Mutating a minibinder against a DUF4376 domain-containing protein

The target is a DUF4376 domain-containing protein from Hyphomicrobiales.

Target sequence: MEYRNPVFSRADEGAIDMEIEHPVHGWIPFTALPNDVEEHGRELFAAAVATGNVAPYAPPVLPPPTSEGVDAERDRRITAGFIFNGFAFQSRPEDRENIMGASTAALAAMVNGAQPGDYRWHGEDSDFRWIDANNVMHPMDAQTVFAFGKAAMSHKQAHIFAARALKDMSPIPADYADDQHWLSQVA

Starting binder sequence: MLEITIKEFDDAFLVILEKNGQKFYFLFEKDLSLDEQIEKLMKKYEPYLTEEDKAEIERKIRAFYYSNR

Co-folded model of the target and the binder:
């Protein structure tokens, strides 16, 4: 298998990014590891190292941090979705509007006596359902919809507070996009 | 945060994982078992992936695969 343009993709030289010549798809990107699960990955790593012509690792150049950059990362993470009851749900702006609307209606139904297990609290002839990020339908009673709205709010609030904390630093960390800064917190 | 990009070819799709400025590549062949290829990807990159990363990668790959069939 032919390869070209090998470059170390890690500072510890534990991975080589290259292009390989696929018989059908032409030159495609490939990551070779010394302990790769695939034999051709191990062979390509060894072959590239043996030539001595692997380009050195170049650390990624991070742009200077700005408050706008932190806000953009916050919004990206909020919009990426959240886990509720073990399932992934969408959290685009329109999803959040629909969640808040449903949560408001669920609260009103609870005030009017809707009970756990009543999937028709919304007054229709079929169960109330929410479609998750994997297109799975979830019947929800009013109590579950209300809890779902709280989960959506908590997801958004955690990211808002994380972004505020980052923007209050002097200087704003260059690595503000690292997961460590955006840990989900229950205060 | 883990970024996942999928580039489609006629008989394959390339999964590009990006985390902390590092890119990791894995080619899926459409005529091979999806489950076996997901397992191979997870085994290959296991030292770099959290359990949350693995769940998101699987979710996105399956959503892509079944949306385009």
């Amino acid at each position: 298998m032919e390869y070209r343009n090998p470059v170390f993709s890690r500072a510890d030289e534990g991975a080589i990014d290259m292009e390989i010549e696929h018989p059908v798809h032409g030159w495609i990107p490939f990551t070779a590891l010394p302990n790769d699960v695939e034999e051709h990955g191990r062979e390509l790593f060894a072959a590239a190292v043996a030539t001595g012509n692997v380009a050195p690792y170049a650390p990624p150049v991070l742009p200077p941090p700005t408050s706008e950059g932190v806000d953009a990362e916050r919004d990206r993470r909020i919009t990426a979705g959240f886990i509720f009851n073990g399932f992934a749900f969408q959290s685009r702006p329109e999803d959040r509007e629909n969640i808040m609307g449903a949560s408001t209606a669920a609260l009103a139904a609870m005030v009017n006596g809707a009970q756990p297990g009543d999937y028709r609290w919304h007054g229709e002839d079929s169960d109330f359902r929410w479609i998750d990020a994997n297109n799975v339908m979830h019947p929800m009673d009013a109590q579950t919809v209300f809890a779902f709205g709280k989960a959506a709010m908590s997801h958004k609030q955690a990211h808002i507070f994380a972004a505020r904390a980052l923007k209050d630093m002097s200087p704003i960390p260059a690595d503000y996009a690292d997961d460590q800064h955006w840990l989900s917190q229950v205060a | 945060m883990l970024e996942i990009t999928i580039k489609e070819f006629d008989d394959a799709f390339l999964v590009i994982l990006e985390k902390n400025g590092q890119k990791f590549y894995f080619l899926f062949e459409k005529d091979l078992s999806l489950d076996e290829q997901i397992e191979k990807l997870m085994k290959k990159y296991e030292p770099y992936l959290t359990e949350e990363d693995k769940a998101e990668i699987e979710r996105k790959i399956r959503a892509f695969y079944y949306s385009n069939r």

All structures and binding effects described here are computed predictions, not measurements.

1. Would E29F leave the binder holding the target any differently from the reference, the best design so far and for now the starting one? Yes, far more weakly, by prediction. Binder E29, on strand 3, hydrogen bonds to target H22. With phenylalanine there, the binder cannot be placed reliably on the target. The likely cause is that the new side chain has no polar group to offer the histidine. The mutation is dropped.

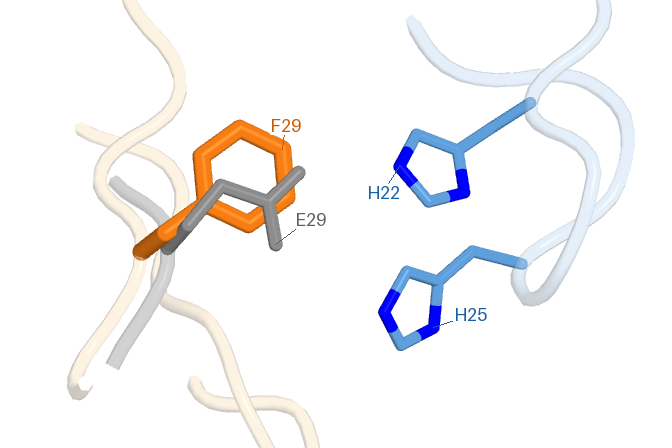
E29F beside target H22 and H25, with the old side chain in gray, the new one in orange and target residues in blue. The close-ups each come from a single predicted structure, whose polar contacts are dashed; the text counts only contacts that most of the models share.

2. In which direction does L2M shift affinity for the target? In neither; predicted affinity is about unchanged. Neither leucine nor methionine makes a lasting target contact from this strand 1 position, which may be why the two are interchangeable. The reference keeps L2.

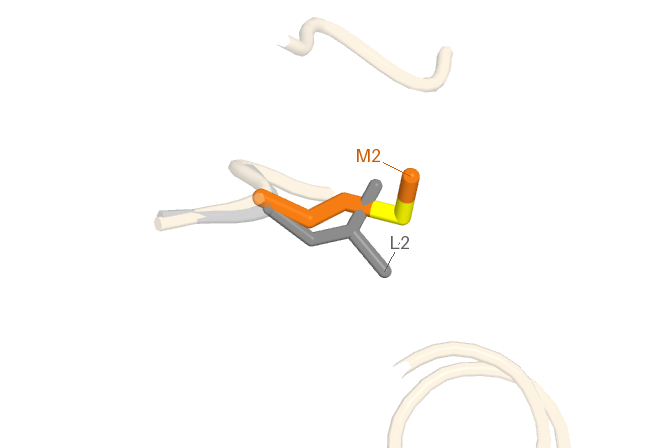
L2M, with no target residue near enough to be drawn.

3. Suppose E3V is present. Does this become a poorer binder? No, it is modelled as about as good as before. This strand 1 position loses a negative charge, but neither side chain engages the target steadily. The reference keeps E3.

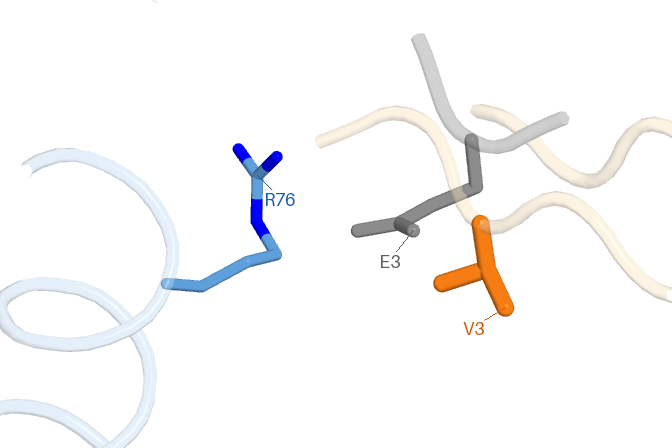
E3V, shown with target R76.

4. Consider L14P/K40H. Does it raise, lower or preserve binding? It lowers predicted binding sharply. Binder L14, on strand 2, rests against target P29, while binder K40, on helix 1, only grazes target V37 and E38. The variant has no dependable bound position. Proline lacks a backbone NH and may disrupt the strand, though this step cannot separate the two mutations. Neither is kept.

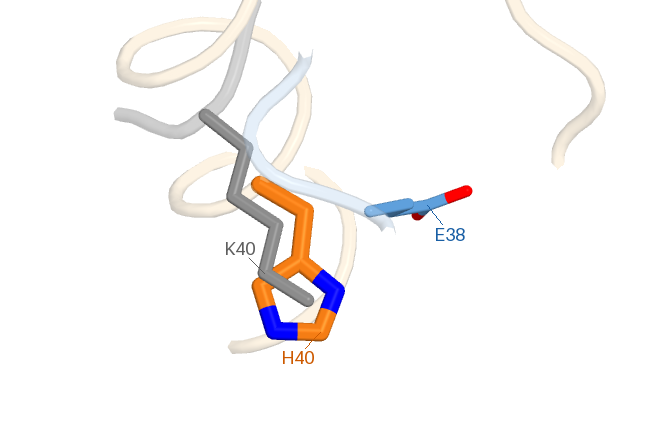
K40H, shown with target E38.

5. Would M1G/F9L make the binder bind any differently from the reference? Yes, it is predicted to bind more strongly. Glycine at the binder's N-terminus gives up methionine's packing against target R76. On strand 1, F9 only brushes target I28, whereas L9 settles against target H25. Leucine may fit this spot better, or the shorter first residue may help, but neither is tested alone. Both enter the reference.

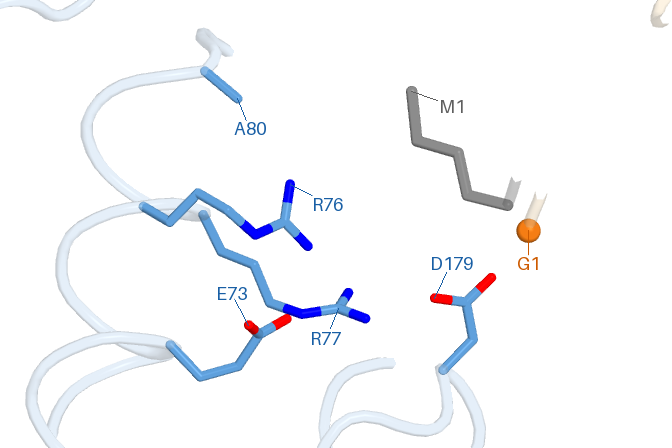
M1G, shown with target E73, R76, R77, A80 and D179.

6. Which way does F24A/L27Y move affinity? Downward; computed affinity drops a long way. Both positions lie on strand 3, and residue 24 hardly reaches target T31 before or after. Y27 retains leucine's contact with target I28 and adds packing and hydrogen bonds with target H22 and H25, while binder L9 loses its hold on that same H25. Tyrosine may crowd out L9, or losing F24 may loosen the binder's fold. The pair is discarded.

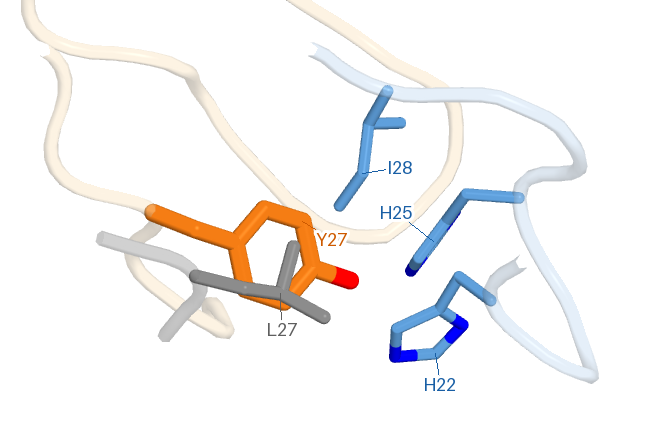
L27Y, shown with target H22, H25 and I28.

7. Suppose the binder carries A55I. Is it a poorer binder? No, a better one, in the prediction. A55, on helix 2, has no stable contact with the target, but I55 lies against target A80, G81, F82 and A88. The larger, branched side chain appears to suit this nonpolar patch. Elsewhere, the backbone of binder G1 gains a hydrogen bond to target E73, and binder N20 now meets target A177 and hydrogen bonds to target D178. A55I joins the reference.

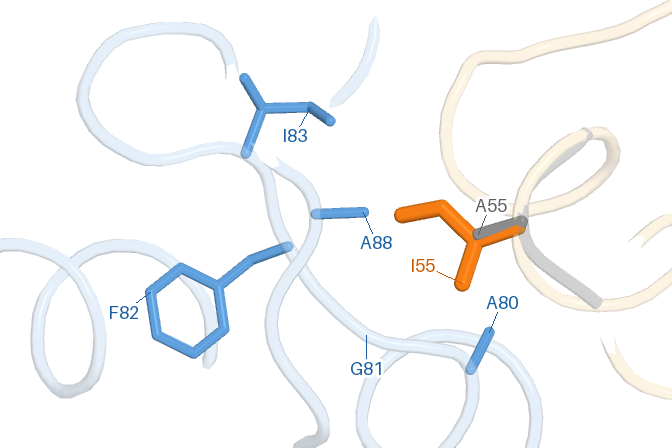
A55I with target A80, G81, F82, I83 and A88, the old binder laid onto the new pose.

8. Take N20W/E52Q. Does it strengthen, weaken or preserve binding? It weakens modelled binding. In a binder loop, W20 spreads across target L62, A174, D175, A177 and D178 but loses asparagine's hydrogen bond to D178. On helix 2, E52 packs against target R77, forms a salt bridge with it and hydrogen bonds to target H155 and H159. Neutral Q52 trades all this for a hydrogen bond to the backbone of target G81. Binder D53 also loses its salt bridge to target R76. The lost polar contacts plausibly outweigh the added packing, though either mutation could be responsible. The reference stands.

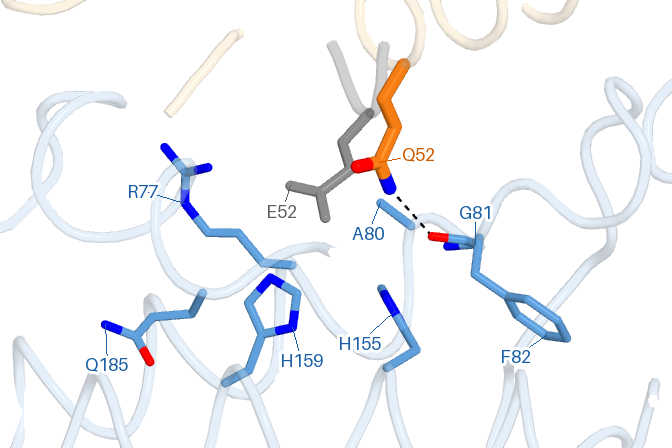
E52Q, shown with target R77, A80, G81, F82, H155, H159 and Q185.

9. Would R59I change how tightly the binder holds the target? Yes, its predicted grip is much weaker. R59, on helix 2, hydrogen bonds to the backbone of target A80. The isoleucine side chain cannot do so and leans on target A133 instead. Binder N20, E51 and E52 also lose contacts with target A177, I83 and H155, respectively, suggesting that arginine helps seat the helix. R59 stays.

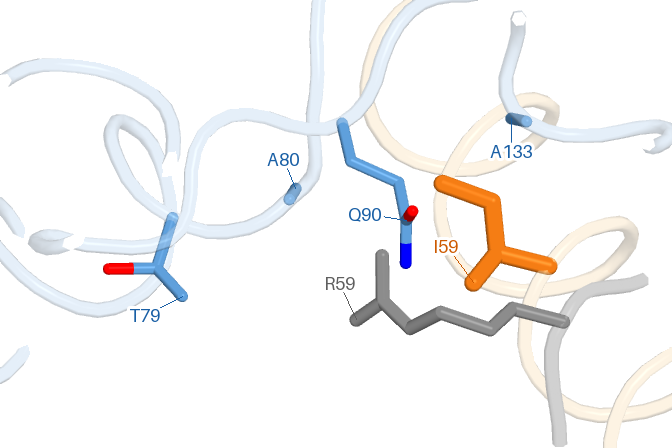
R59I, shown with target T79, A80, Q90 and A133.

10. In which direction does Y25N/L27T push affinity? Downward, and steeply, by prediction. On strand 3, N25 keeps tyrosine's packing with target P29 and F30 and its backbone hydrogen bond to target T31. It adds a further bond to T31 but no longer reaches target D17. T27 only skims target I28, which L27 packs against. Binder Q22, E29 and R59 lose hydrogen bonds too. Small polar side chains seem to cover this target strand poorly, although each mutation's share is unknown. Neither is retained.

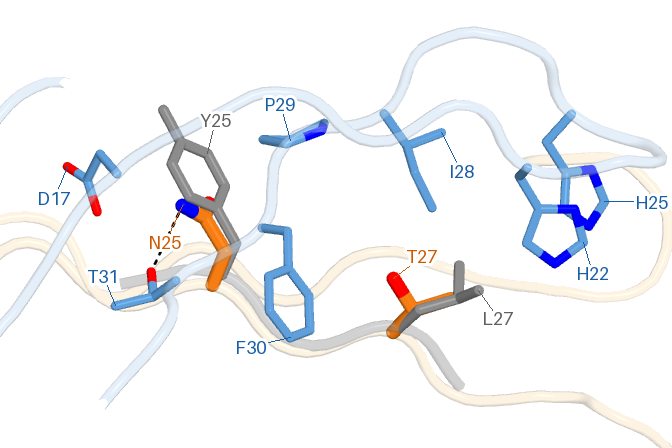
Y25N/L27T, shown with target D17, H22, H25, I28, P29, F30 and T31.

11. Suppose G1M/K44E is introduced. Does binding become poorer? Yes, it is expected to be far poorer. In the reference, the backbone of binder G1 hydrogen bonds to target E73. K44, on helix 1, bonds to the backbone of target T31, lies along target L33, D36 and V37, and forms a salt bridge with D36. The variant yields no trustworthy complex. Since the starting binder docks with M1, repulsion between binder E44 and target D36 is the likelier cause, though it is not isolated. Both mutations are dropped.

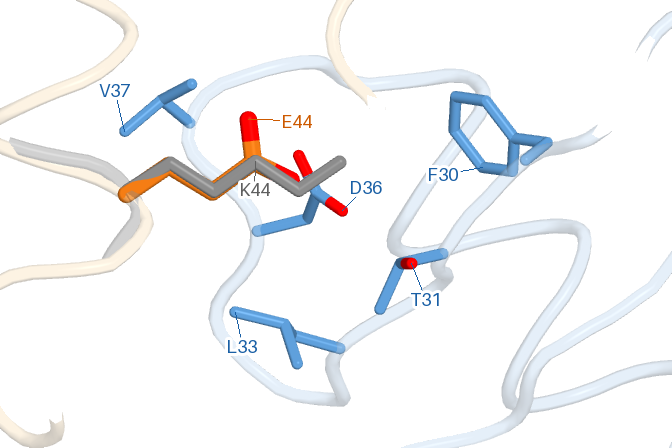
K44E with target F30, T31, L33, D36 and V37, the variant laid onto the earlier design's pose.

12. Consider K19D/N20Y. Is binding raised, lowered or preserved? It is lowered in the prediction. K19, on strand 2, forms a salt bridge with target D179, whereas D19 shares that residue's charge and makes no lasting contact. Y20 gives up asparagine's contacts with target A177 and D178 and only brushes target P60. Either loss at this acidic loop could explain the decline. The reference is unchanged.

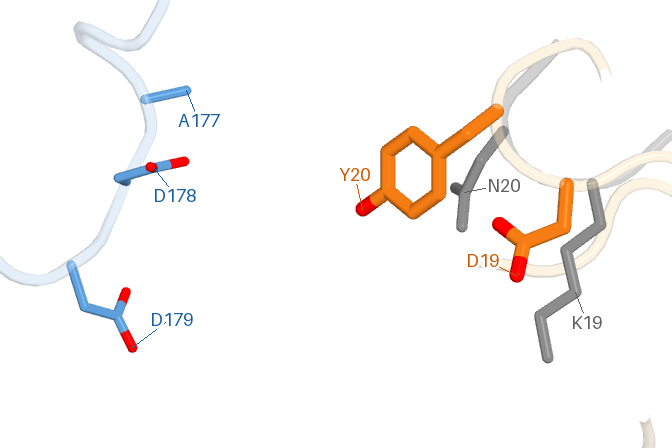
K19D/N20Y, shown with target A177, D178 and D179.

13. Would E52A leave binding any different from the reference? Yes, computed binding is weaker. Alanine loses glutamate's salt bridge to target R77 and its hydrogen bonds to target H155 and H159, and scarcely reaches target A80. Binder Q22 and R59 also lose hydrogen bonds. Removing glutamate's contacts with so little in their place appears costly. E52 stays.

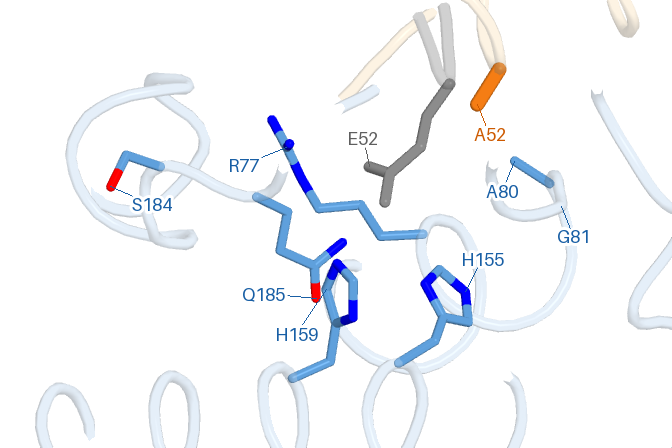
E52A, shown with target R77, A80, G81, H155, H159, S184 and Q185.

14. Which way does R59I/R62Q shift affinity? Downward; predicted affinity falls greatly. I59 again exchanges the hydrogen bond to the backbone of target A80 for packing against target A133. Farther along helix 2, R62 only grazes target N134, and Q62 is just as loosely placed by target A133 and N134. Step 9 suggests that R59I is enough to explain the loss. Neither mutation is kept.

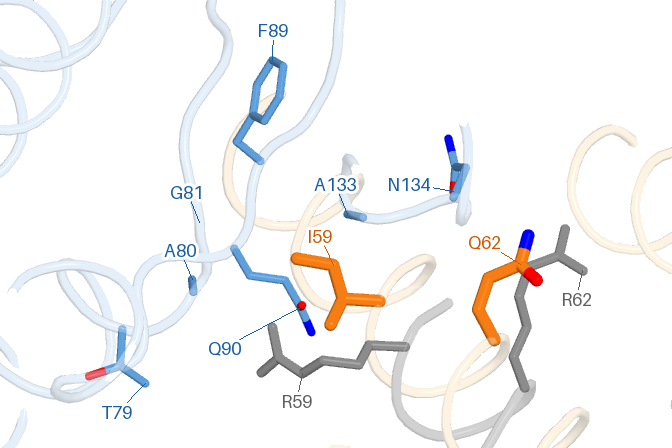
R59I/R62Q, shown with target T79, A80, G81, F89, Q90, A133 and N134.

15. Suppose E52L is present. Does it make a poorer binder? Yes, a poorer one, as modelled. Leucine packs against target G81 and F82 in place of glutamate's contacts with target R77, H155 and H159. Nearby, binder T50, E51 and D53 lose their contacts with target D179, I83 and R76, respectively. In this setting, the new packing apparently does not repay those losses. The reference keeps E52.

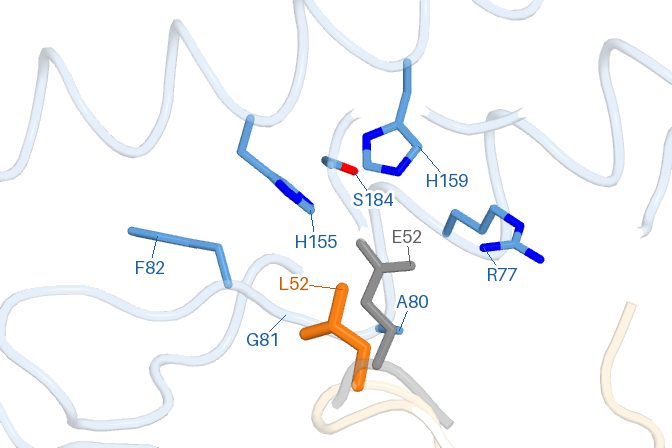
E52L, shown with target R77, A80, G81, F82, H155, H159 and S184.

16. Take E52I/I55A. Does it raise, lower or preserve binding? It roughly preserves predicted binding. Glutamate's polar contacts disappear, and A55 only skirts target A88, A133 and N134. However, I52 now covers target A80, G81, F82 and I83, much of the patch that binder I55 occupies in the reference. The two positions are about a helical turn apart, so isoleucine may be able to serve the patch from either. With no clear gain, the reference stands.

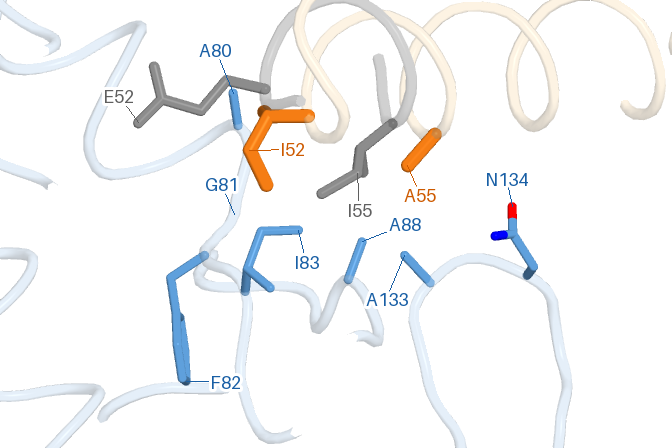
E52I/I55A, shown with target A80, G81, F82, I83, A88, A133 and N134.

17. Would L9M/E29Y leave the binder binding any differently? No, essentially no differently, by prediction. M9 packs against target H25 as L9 does. E29 hydrogen bonds to target H25 in this reference, and Y29 bonds to target H22 instead, while binder Q22 and L27 lose contacts with target Y57 and I28. The contrast with E29F suggests that a ring is tolerated if it can hydrogen bond, although the surrounding sequences differ. The pair is not adopted.

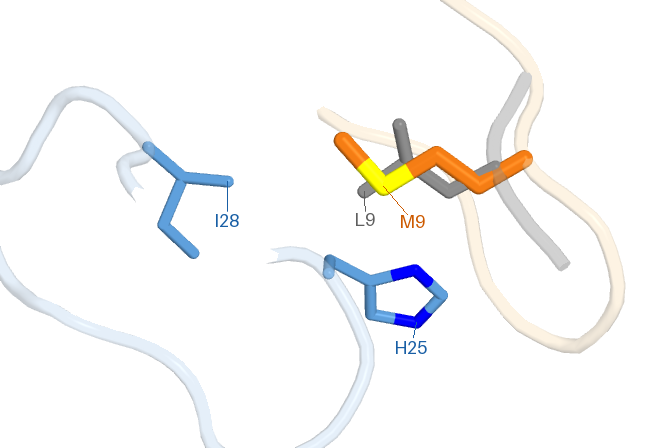
L9M, shown with target H25 and I28.

The best design overall is the reference from step 7, which carries M1G/F9L/A55I and is predicted to bind far better than the starting binder.

Final binder sequence: GLEITIKELDDAFLVILEKNGQKFYFLFEKDLSLDEQIEKLMKKYEPYLTEEDKIEIERKIRAFYYSNR

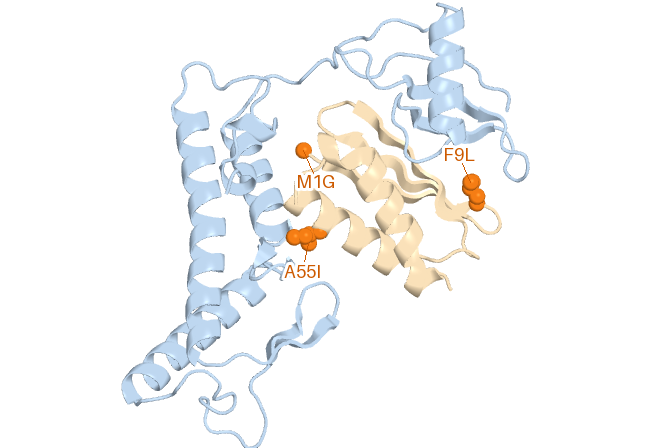
The whole final complex, with the target in pale blue, the binder in pale orange and the side chains changed by M1G/F9L/A55I as orange spheres.

The predictions favor a binder that engages two regions of this target. Along target H22 to E38, they favor nonpolar or aromatic side chains at binder positions 9, 14, 25 and 27, a hydrogen-bonding partner for the target histidines at 29, and lysine at 44 facing target D36. Most of this evidence comes from paired mutations, so the individual preferences are inferred.

In the other region, they favor isoleucine on the patch around target A80 to F82, supplied from binder position 55 or, about equally well, from 52 with alanine at 55. Alongside I55, glutamate is preferred at 52 for target R77, H155 and H159, and arginine at 59 for the backbone of target A80. Binder K19 and N20 appear to suit the acidic loop at target D178 and D179. Glycine at binder position 1 is favored together with L9, while positions 2 and 3 tolerate the changes tried.

The predictions argue against phenylalanine at binder position 29, isoleucine at 59, and alanine or leucine at 52 alongside I55. With less certainty about the individual cause, they also disfavor proline in strand 2, acidic residues at 19 or 44, small polar residues at 25 and 27, and tyrosine at 27 paired with alanine at 24.